# Shaping a minibinder against a ChrR-like cupin

The target is a bacterial ChrR-like cupin domain-containing protein, possibly just one domain of it. Its binding site combines a run of strands, bearing both hydrophobic and charged side chains, with an N-terminal loop.

Target sequence: MSTYNFDDRAVRWNRFGDFVPAFHYTILDLDEKSRVVDVLFKLPANEQILLHRHHALNHTFVVQGEHRLYETDGSLREARPSGSYTVSPASEKPHREGGGEQDAIILFSIRPGDNEVLYELLDDEQNPLGTITFQTLVELYQAQQASTPG

Starting minibinder, 79 residues: MIRPLLKSRRFVVYRIDDDVKEEDVDEIYEIVEKEFKEAKKKKQLLFFINPNGKVLPLSDSFNGRKITKEELREFLFER

Co-folded model of the target and the binder:
């Protein structure tokens, strides 16, 4: 148990889409030249977000809470405690994610290389709902910057 | 003694080596103070991970003050 908390009151959380359960993100930095995107996600406690696949290399760091990964049937695949640092290649295996007993705050440092698709979103029947591309993140970051008070 | 896991433009994570000893505290403290100042200048989020996996968030956590050496000692050896 950490004796220190990450104070996220200064973080400008944005809701990701209209998905249920709700989860939030902030793009810390997007470097178009190196094609690296650093994103904080806040995943809800005791919930599993929508089914998806990762199509890009991710460096993940659990800043606070516990990062839970679930199989498509909802069973727990892995629980990553605070302080966990994982390098995850793209995977065709879909999963859900969530927080633990409290919301999880997780850095995703996304390294797509030349790939344009970063995430593939799926419905409960594993049918495609859409994709999140590098250009999607560029547009979200621009929108985030335009809405940030000075 | 201390190694970076991630250094990006807005996010920095260091890991404290598993074999840290009491005699290392002064040197680690100097490094932590330097990194704290740099992170504030660059508006970076800065994190240290101790040997037991505990996370110390520095750039946004201590009400803008530097960590004391005693606080760092407690963190380094926290189980």
């Amino acid at each position: 148990m950490s004796t220190y908390n990450f104070d996220d009151r200064a973080v400008r959380w944005n809701r990701f889409g209209d998905f249920v359960p709700a989860f939030h993100y902030t793009i810390l930095d997007l470097d178009e030249k190196s094609r690296v995107v650093d994103v904080l996600f806040k995943l809800p406690a005791n919930e599993q977000i929508l089914l998806h696949r990762h199509h890009a290399l991710n460096h993940t760091f659990v800043v606070q809470g516990e990062h839970r990964l679930y199989e498509t049937d909802g069973s727990l695949r892995e629980a990553r405690p605070s302080g966990s640092y994982t390098v995850s290649p793209a995977s065709e295996k879909p999963h859900r994610e969530g927080g633990g007993e409290q919301d999880a705050i997780i850095l995703f440092s996304i390294r797509p290389g030349d790939n344009e698709v970063l995430y593939e979103l799926l419905d409960d029947e594993q049918n495609p709902l859409g994709t999140i591309t590098f250009q999607t993140l560029v547009e979200l970051y621009q929108a985030q910057q335009a809405s940030t008070p000075g | 003694m201390i190694r970076p896991l991630l250094k990006s433009r807005r996010f920095v994570v260091y890991r404290i080596d598993d074999d840290v000893k009491e005699e290392d505290v002064d040197e680690i403290y100097e490094i932590v103070e330097k990194e704290f100042k740099e992170a504030k200048k660059k508006k970076q989020l800065l994190f240290f991970i101790n040997p037991n996996g505990k996370v110390l968030p520095l750039s946004d956590s201590f009400n803008g003050r530097k960590i004391t050496k005693e606080e760092l000692r407690e963190f380094l050896f926290e189980r």

All structures and outcomes here are computed from models of the interface, not measured. Each trial mutates the binder and is compared with the baseline, the best design so far.

## Trial 1: Val13→Ile

What does an extra carbon do in the binder's second strand?

Prediction: Val13→Ile makes little difference, and the baseline stands. Isoleucine keeps valine's contact with target Phe61 and reaches Tyr85. Meanwhile, binder Phe11 trades target Leu28 and Phe61 for Asp38 and Ser109, possibly offsetting that gain.

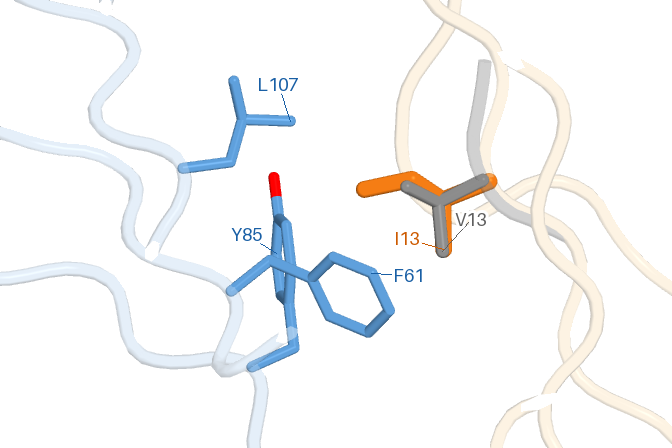
Val13→Ile, with the old side chain gray, the new one orange, and target Phe61, Tyr85 and Leu107 blue. Each close-up shows one of several predicted models, with close polar atoms joined by dashes; the text follows the consensus of the predictions, so the two can differ.

## Trial 2: Ser8→Arg

How does a long, positive side chain fare in the first strand?

Prediction: Ser8→Arg improves the modelled interface and joins the baseline. Serine's hydrogen bond to target Asp38 becomes a salt bridge, and arginine also lies against Val36. These gains apparently outweigh the like charge of nearby target Arg111 and a lost backbone hydrogen bond from binder Leu5 to target Tyr85.

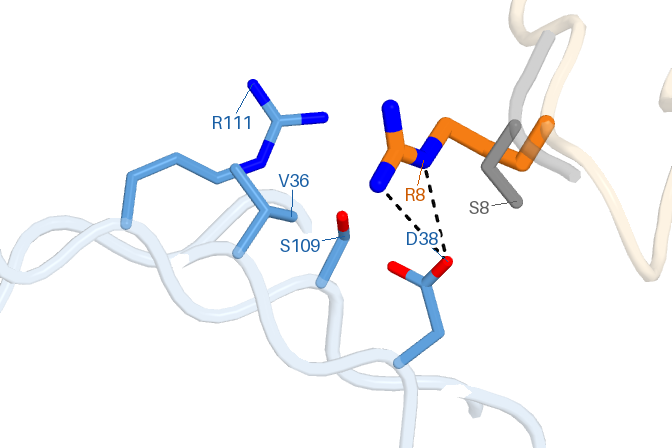
Ser8→Arg beside target Val36, Asp38 and Arg111.

## Trial 3: Lys42→Asn

Does removing a charge from the first helix matter?

Prediction: Lys42→Asn performs about the same in silico and is set aside. Neither residue makes lasting contact with the target.

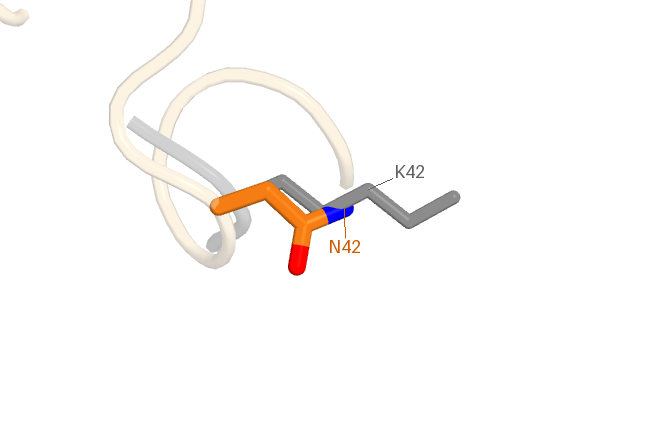
Lys42→Asn, with no target residue close enough to draw.

## Trial 4: Ile49→Thr

What follows when a third-strand residue becomes smaller and more polar?

Prediction: Ile49→Thr is roughly neutral, so isoleucine stays. Both residues touch target Phe61, and threonine's methyl group may be enough here.

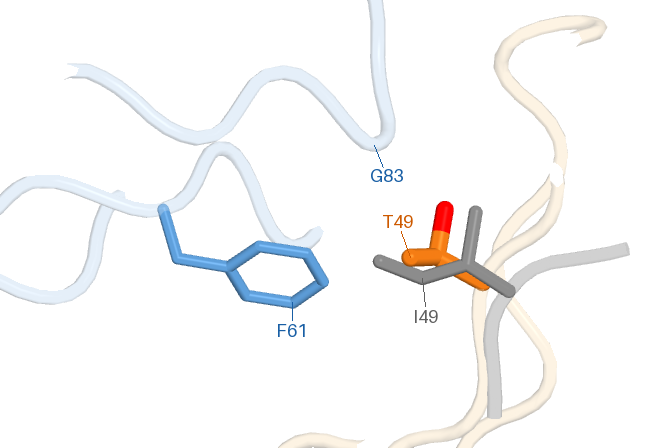
Ile49→Thr near target Phe61 and Gly83.

## Trial 5: Phe11→Asn + Leu45→Lys + Phe47→Met + Leu56→Lys

How does the binder's sheet respond to fewer rings and more polarity?

Prediction: These mutations together underperform badly in silico and are discarded. The variant cannot be placed reliably on the target. The original residues cover target Tyr4, Phe6, Leu28, Phe61, Val63 and Leu107, so lost hydrophobic packing is a likely cause, though no single mutation can be blamed.

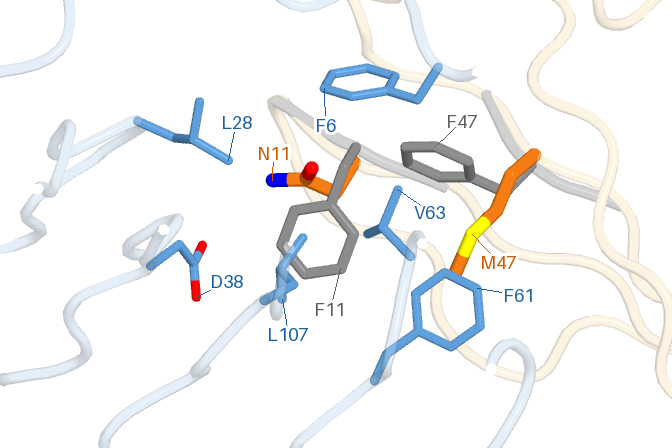
Phe11→Asn + Phe47→Met laid onto the earlier design's pose, near target Phe6, Phe61, Val63 and Leu107.

## Trial 6: Leu56→Val

What does shortening a fourth-strand side chain do?

Prediction: With Leu56→Val the modelled interface deteriorates, and leucine is retained. Both residues meet target Tyr4, and binder Arg9 even gains a salt bridge to target Asp31, so the contacts leave this result unexplained.

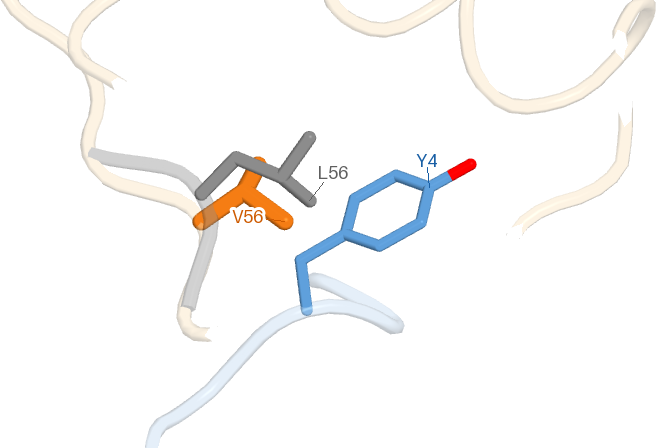
Leu56→Val next to target Tyr4.

## Trial 7: Arg9→Lys + Phe11→Gln + Val13→Ala + Leu45→Phe

What if one ring is removed and another added, alongside changes in size?

Prediction: This combination underperforms by a wide margin in silico and is dropped. No dependable binding arrangement emerges. In the baseline, binder Arg9 pairs with target Asp29, while the other positions meet target Asp38, Leu107, Phe61, Phe6 and Leu28. Trial 5 also replaces Phe11 with a polar residue, which suggests, without proving, that its ring matters.

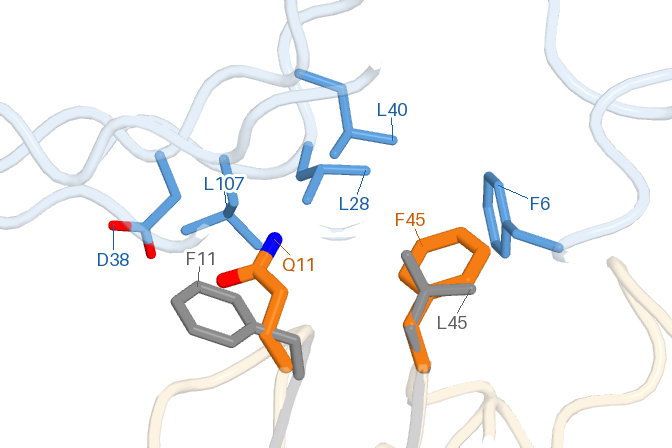
Phe11→Gln + Leu45→Phe laid onto the earlier design's pose, near target Phe6, Leu28, Asp38 and Leu107.

## Trial 8: Val13→Ile

How does this mutation behave with binder Arg8 in place?

Prediction: Val13→Ile now outperforms the baseline in silico and is carried forward. Isoleucine again adds target Tyr85 to its Phe61 contact, but this time binder Phe11 keeps its partners. Binder Arg9 also gains a salt bridge to target Asp31, and binder Phe75 a backbone hydrogen bond to target Tyr4. A mutation's value can depend on its background.

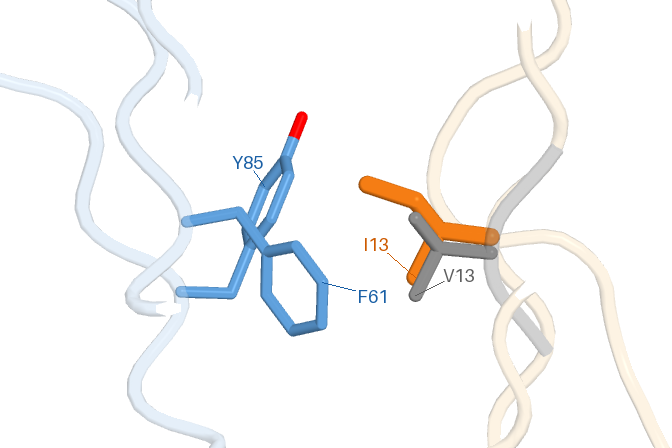
Val13→Ile alongside target Phe61 and Tyr85.

## Trial 9: Pro57→Tyr

What comes of replacing the fourth strand's proline?

Prediction: Pro57→Tyr comes out about level and is not adopted. Unlike proline, tyrosine has a backbone NH, and it forms a backbone-to-backbone hydrogen bond with target Tyr4 while still touching Phe6. Losses may cancel the benefit: binder Leu45 leaves target Phe6, and binder Phe75 loses its bond to Tyr4.

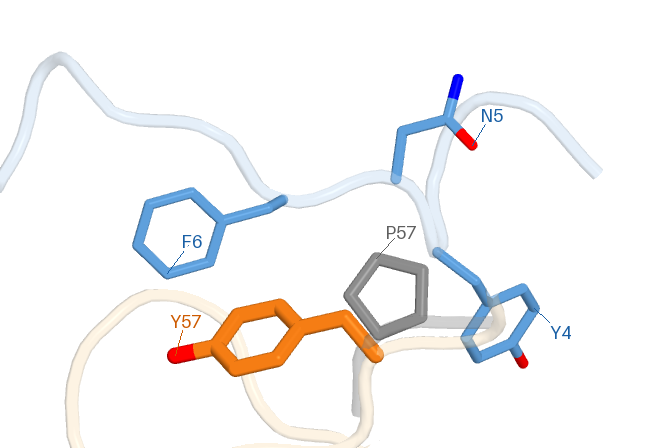
Pro57→Tyr beside target Tyr4, Asn5 and Phe6.

## Trial 10: Phe47→Tyr

What does a hydroxyl do on this third-strand ring?

Prediction: The modelled interface deteriorates sharply with Phe47→Tyr, so phenylalanine stays. It sits among target Phe6, Phe61 and Val63, whereas tyrosine loses Phe6, as does binder Pro57. The salt bridge from binder Arg9 to target Asp31 also goes. This hydrophobic patch probably accommodates a hydroxyl poorly.

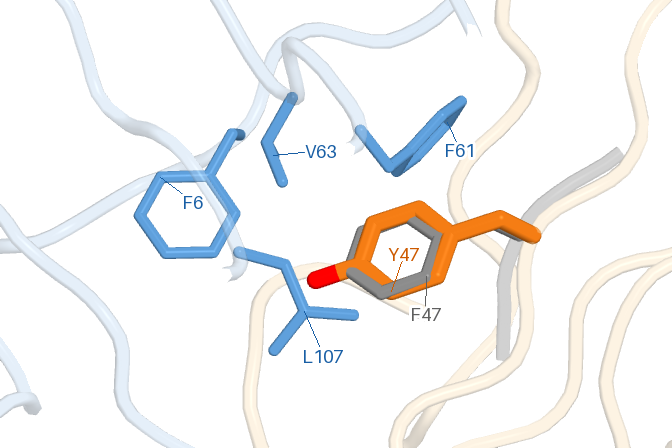
Phe47→Tyr among target Phe6, Phe61, Val63 and Leu107.

## Trial 11: Leu6→Ser + Gly53→Gln + Val55→Ile + Pro57→Ser

What happens when the first and fourth strands change together?

Prediction: These mutations improve the modelled interface, and all enter the baseline. Ser6 keeps leucine's contact with target Tyr85. Where glycine only grazed the target, Gln53 hydrogen-bonds to Ser84 and the Ser82 backbone. Ile55 extends valine's reach from target Phe61 to Val63, Ser82 and Gly83, and Ser57 pairs its backbone with that of target Tyr4.

Elsewhere, binder Asp60 engages target Phe6 and Asp7, while target Tyr4 gains binder Leu58 and loses Phe75. A better-fitting fourth strand is a plausible explanation, but the credit belongs to the whole set.

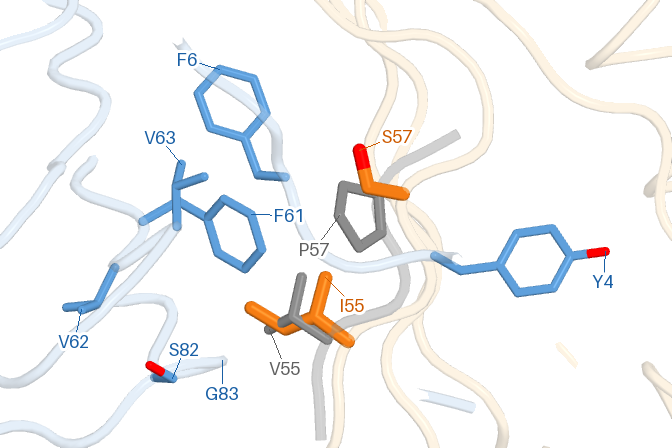
Val55→Ile + Pro57→Ser with target Tyr4, Phe6, Phe61, Val63, Ser82 and Gly83.

## Trial 12: Asp60→Arg

Does reversing a loop charge matter?

Prediction: Asp60→Arg has little net effect, leaving the baseline unchanged. Aspartate touches target Phe6 and hydrogen-bonds to the Asp7 backbone, while arginine merely brushes Asp7. Those contacts appear dispensable.

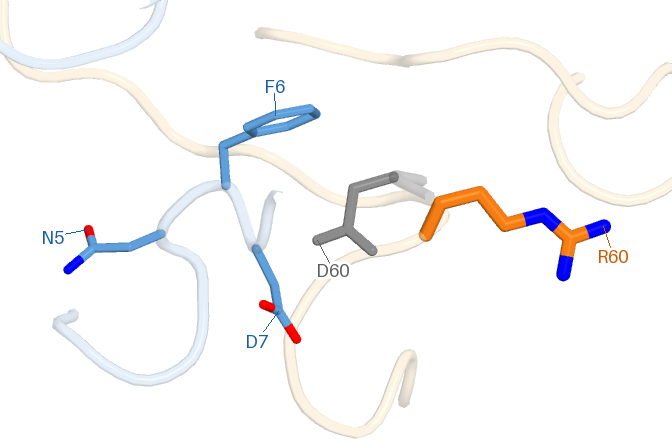
Asp60→Arg near target Asn5, Phe6 and Asp7.

## Trial 13: Glu74→Thr

How does a shorter, neutral residue fare in the second helix?

Prediction: Glu74→Thr roughly matches the baseline and is not kept. Threonine rests against target Met1, which glutamate hardly reaches, but contact with the chain's tip seems to add little.

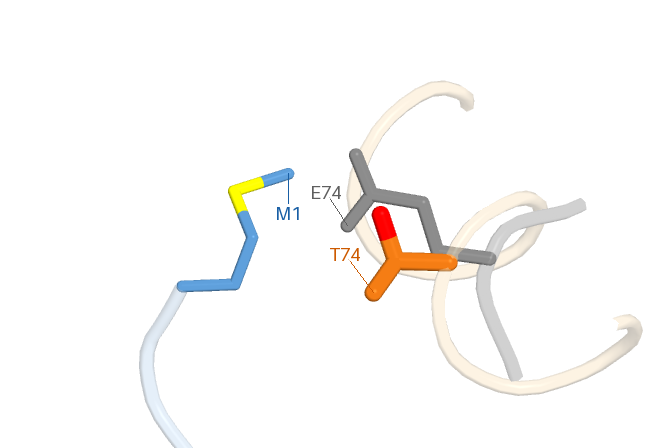
Glu74→Thr beside target Met1.

## Trial 14: Arg8→Leu

What if position 8 is hydrophobic instead of charged?

Prediction: Arg8→Leu underperforms heavily in silico, and arginine remains. Leucine gives up the salt bridge to target Asp38 and the contact with Val36, only skimming Ser109 and Arg111. Binder Leu45 and Asp60 lose contacts too. With serine also falling short of arginine, this position seems to reward length and positive charge.

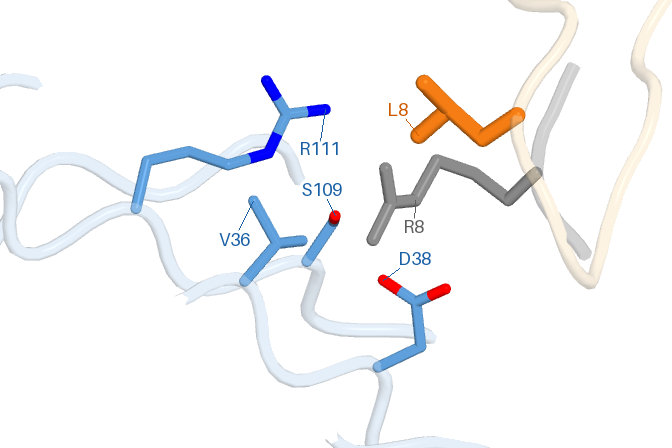
Arg8→Leu with target Val36, Asp38, Ser109 and Arg111.

## Trial 15: Phe11→Tyr

What does a hydroxyl do on this second-strand ring?

Prediction: The modelled interface holds steady with Phe11→Tyr, and phenylalanine is kept. Either ring meets target Asp38 and Leu107. This partly polar setting may accept a hydroxyl more readily than the surroundings of binder position 47.

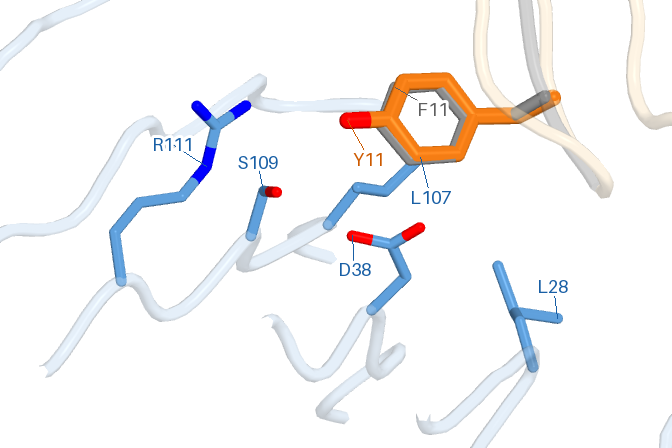
Phe11→Tyr near target Leu28, Asp38 and Leu107.

## Trial 16: Arg10→Met

Does charge matter at this loop position?

Prediction: Arg10→Met changes little and is passed over. Methionine loses the hydrogen bond to the backbone of target Leu28 but still lies along Leu28 and Asp29, suggesting that a long neutral side chain suffices.

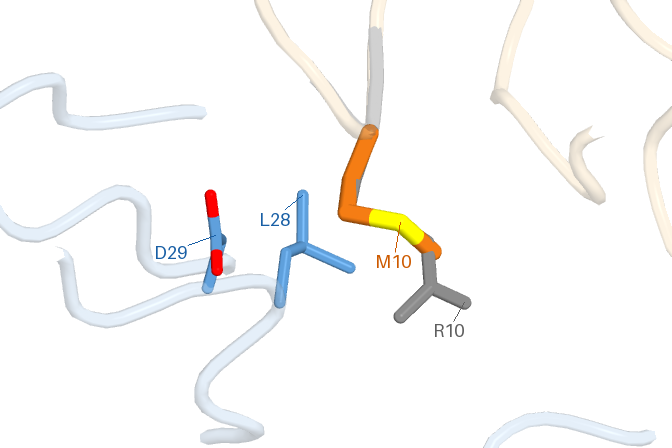
Arg10→Met beside target Leu28 and Asp29.

## Trial 17: Arg65→Lys

How do two positive residues compare in this binder loop?

Prediction: Arg65→Lys performs comparably in silico, and the baseline stands. Arginine touches and hydrogen-bonds to target Tyr4, which lysine scarcely reaches. Binder Asp60 and Ser61 also lose their bonds to the backbone of target Asp7, again implying that these loop contacts contribute little.

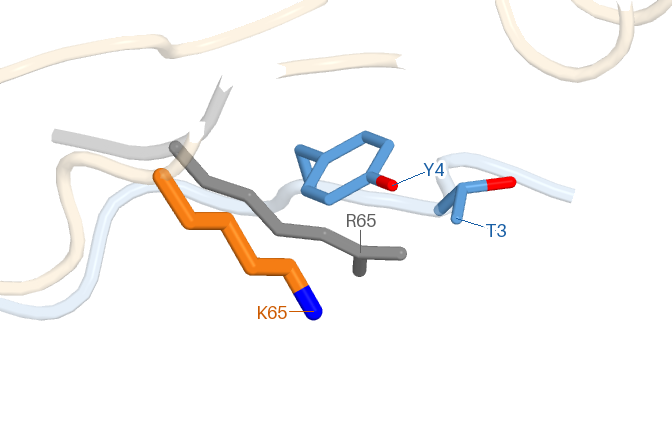
Arg65→Lys near target Thr3 and Tyr4.

## The best design overall

The design from trial 11 far outperforms the start in silico, and its interface is predicted with confidence. It carries Leu6→Ser + Ser8→Arg + Val13→Ile + Gly53→Gln + Val55→Ile + Pro57→Ser.

Final sequence: MIRPLSKRRRFVIYRIDDDVKEEDVDEIYEIVEKEFKEAKKKKQLLFFINPNQKILSLSDSFNGRKITKEELREFLFER

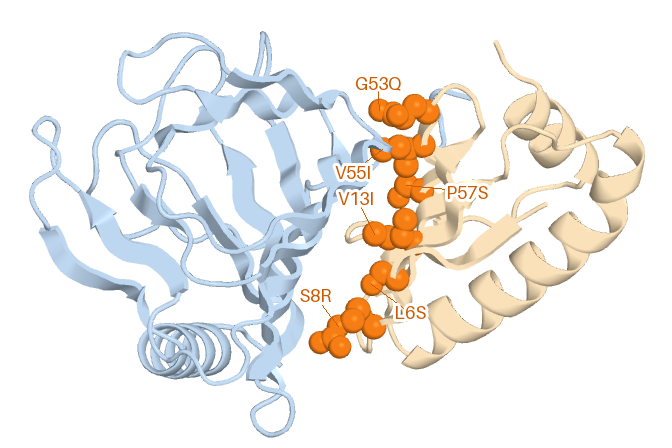
The final complex, with the target pale blue, the binder pale orange, and side chains that differ from the start as orange spheres.

## What this target wants from a binder

The predictions favor a hydrophobic sheet face bordered by positive charge. Binder position 47 prefers phenylalanine against target Phe6, Phe61 and Val63. Position 8 prefers arginine opposite target Asp38, while binder Arg9 pairs with target Asp29 and Asp31. With Arg8 present, isoleucine at 13 is favored across target Phe61 and Tyr85. Position 11 accepts phenylalanine or tyrosine.

Along the fourth strand, the models favor Leu56 against target Tyr4, and Gln53, Ile55 and Ser57 as a group introduced with Ser6. The substitutions tried at binder positions 10, 42, 49, 60, 65 and 74 make little computed difference.

The predictions argue against tyrosine at 47, leucine at 8, valine at 56, and combinations that swap several of the sheet's hydrophobic residues for polar or much smaller ones.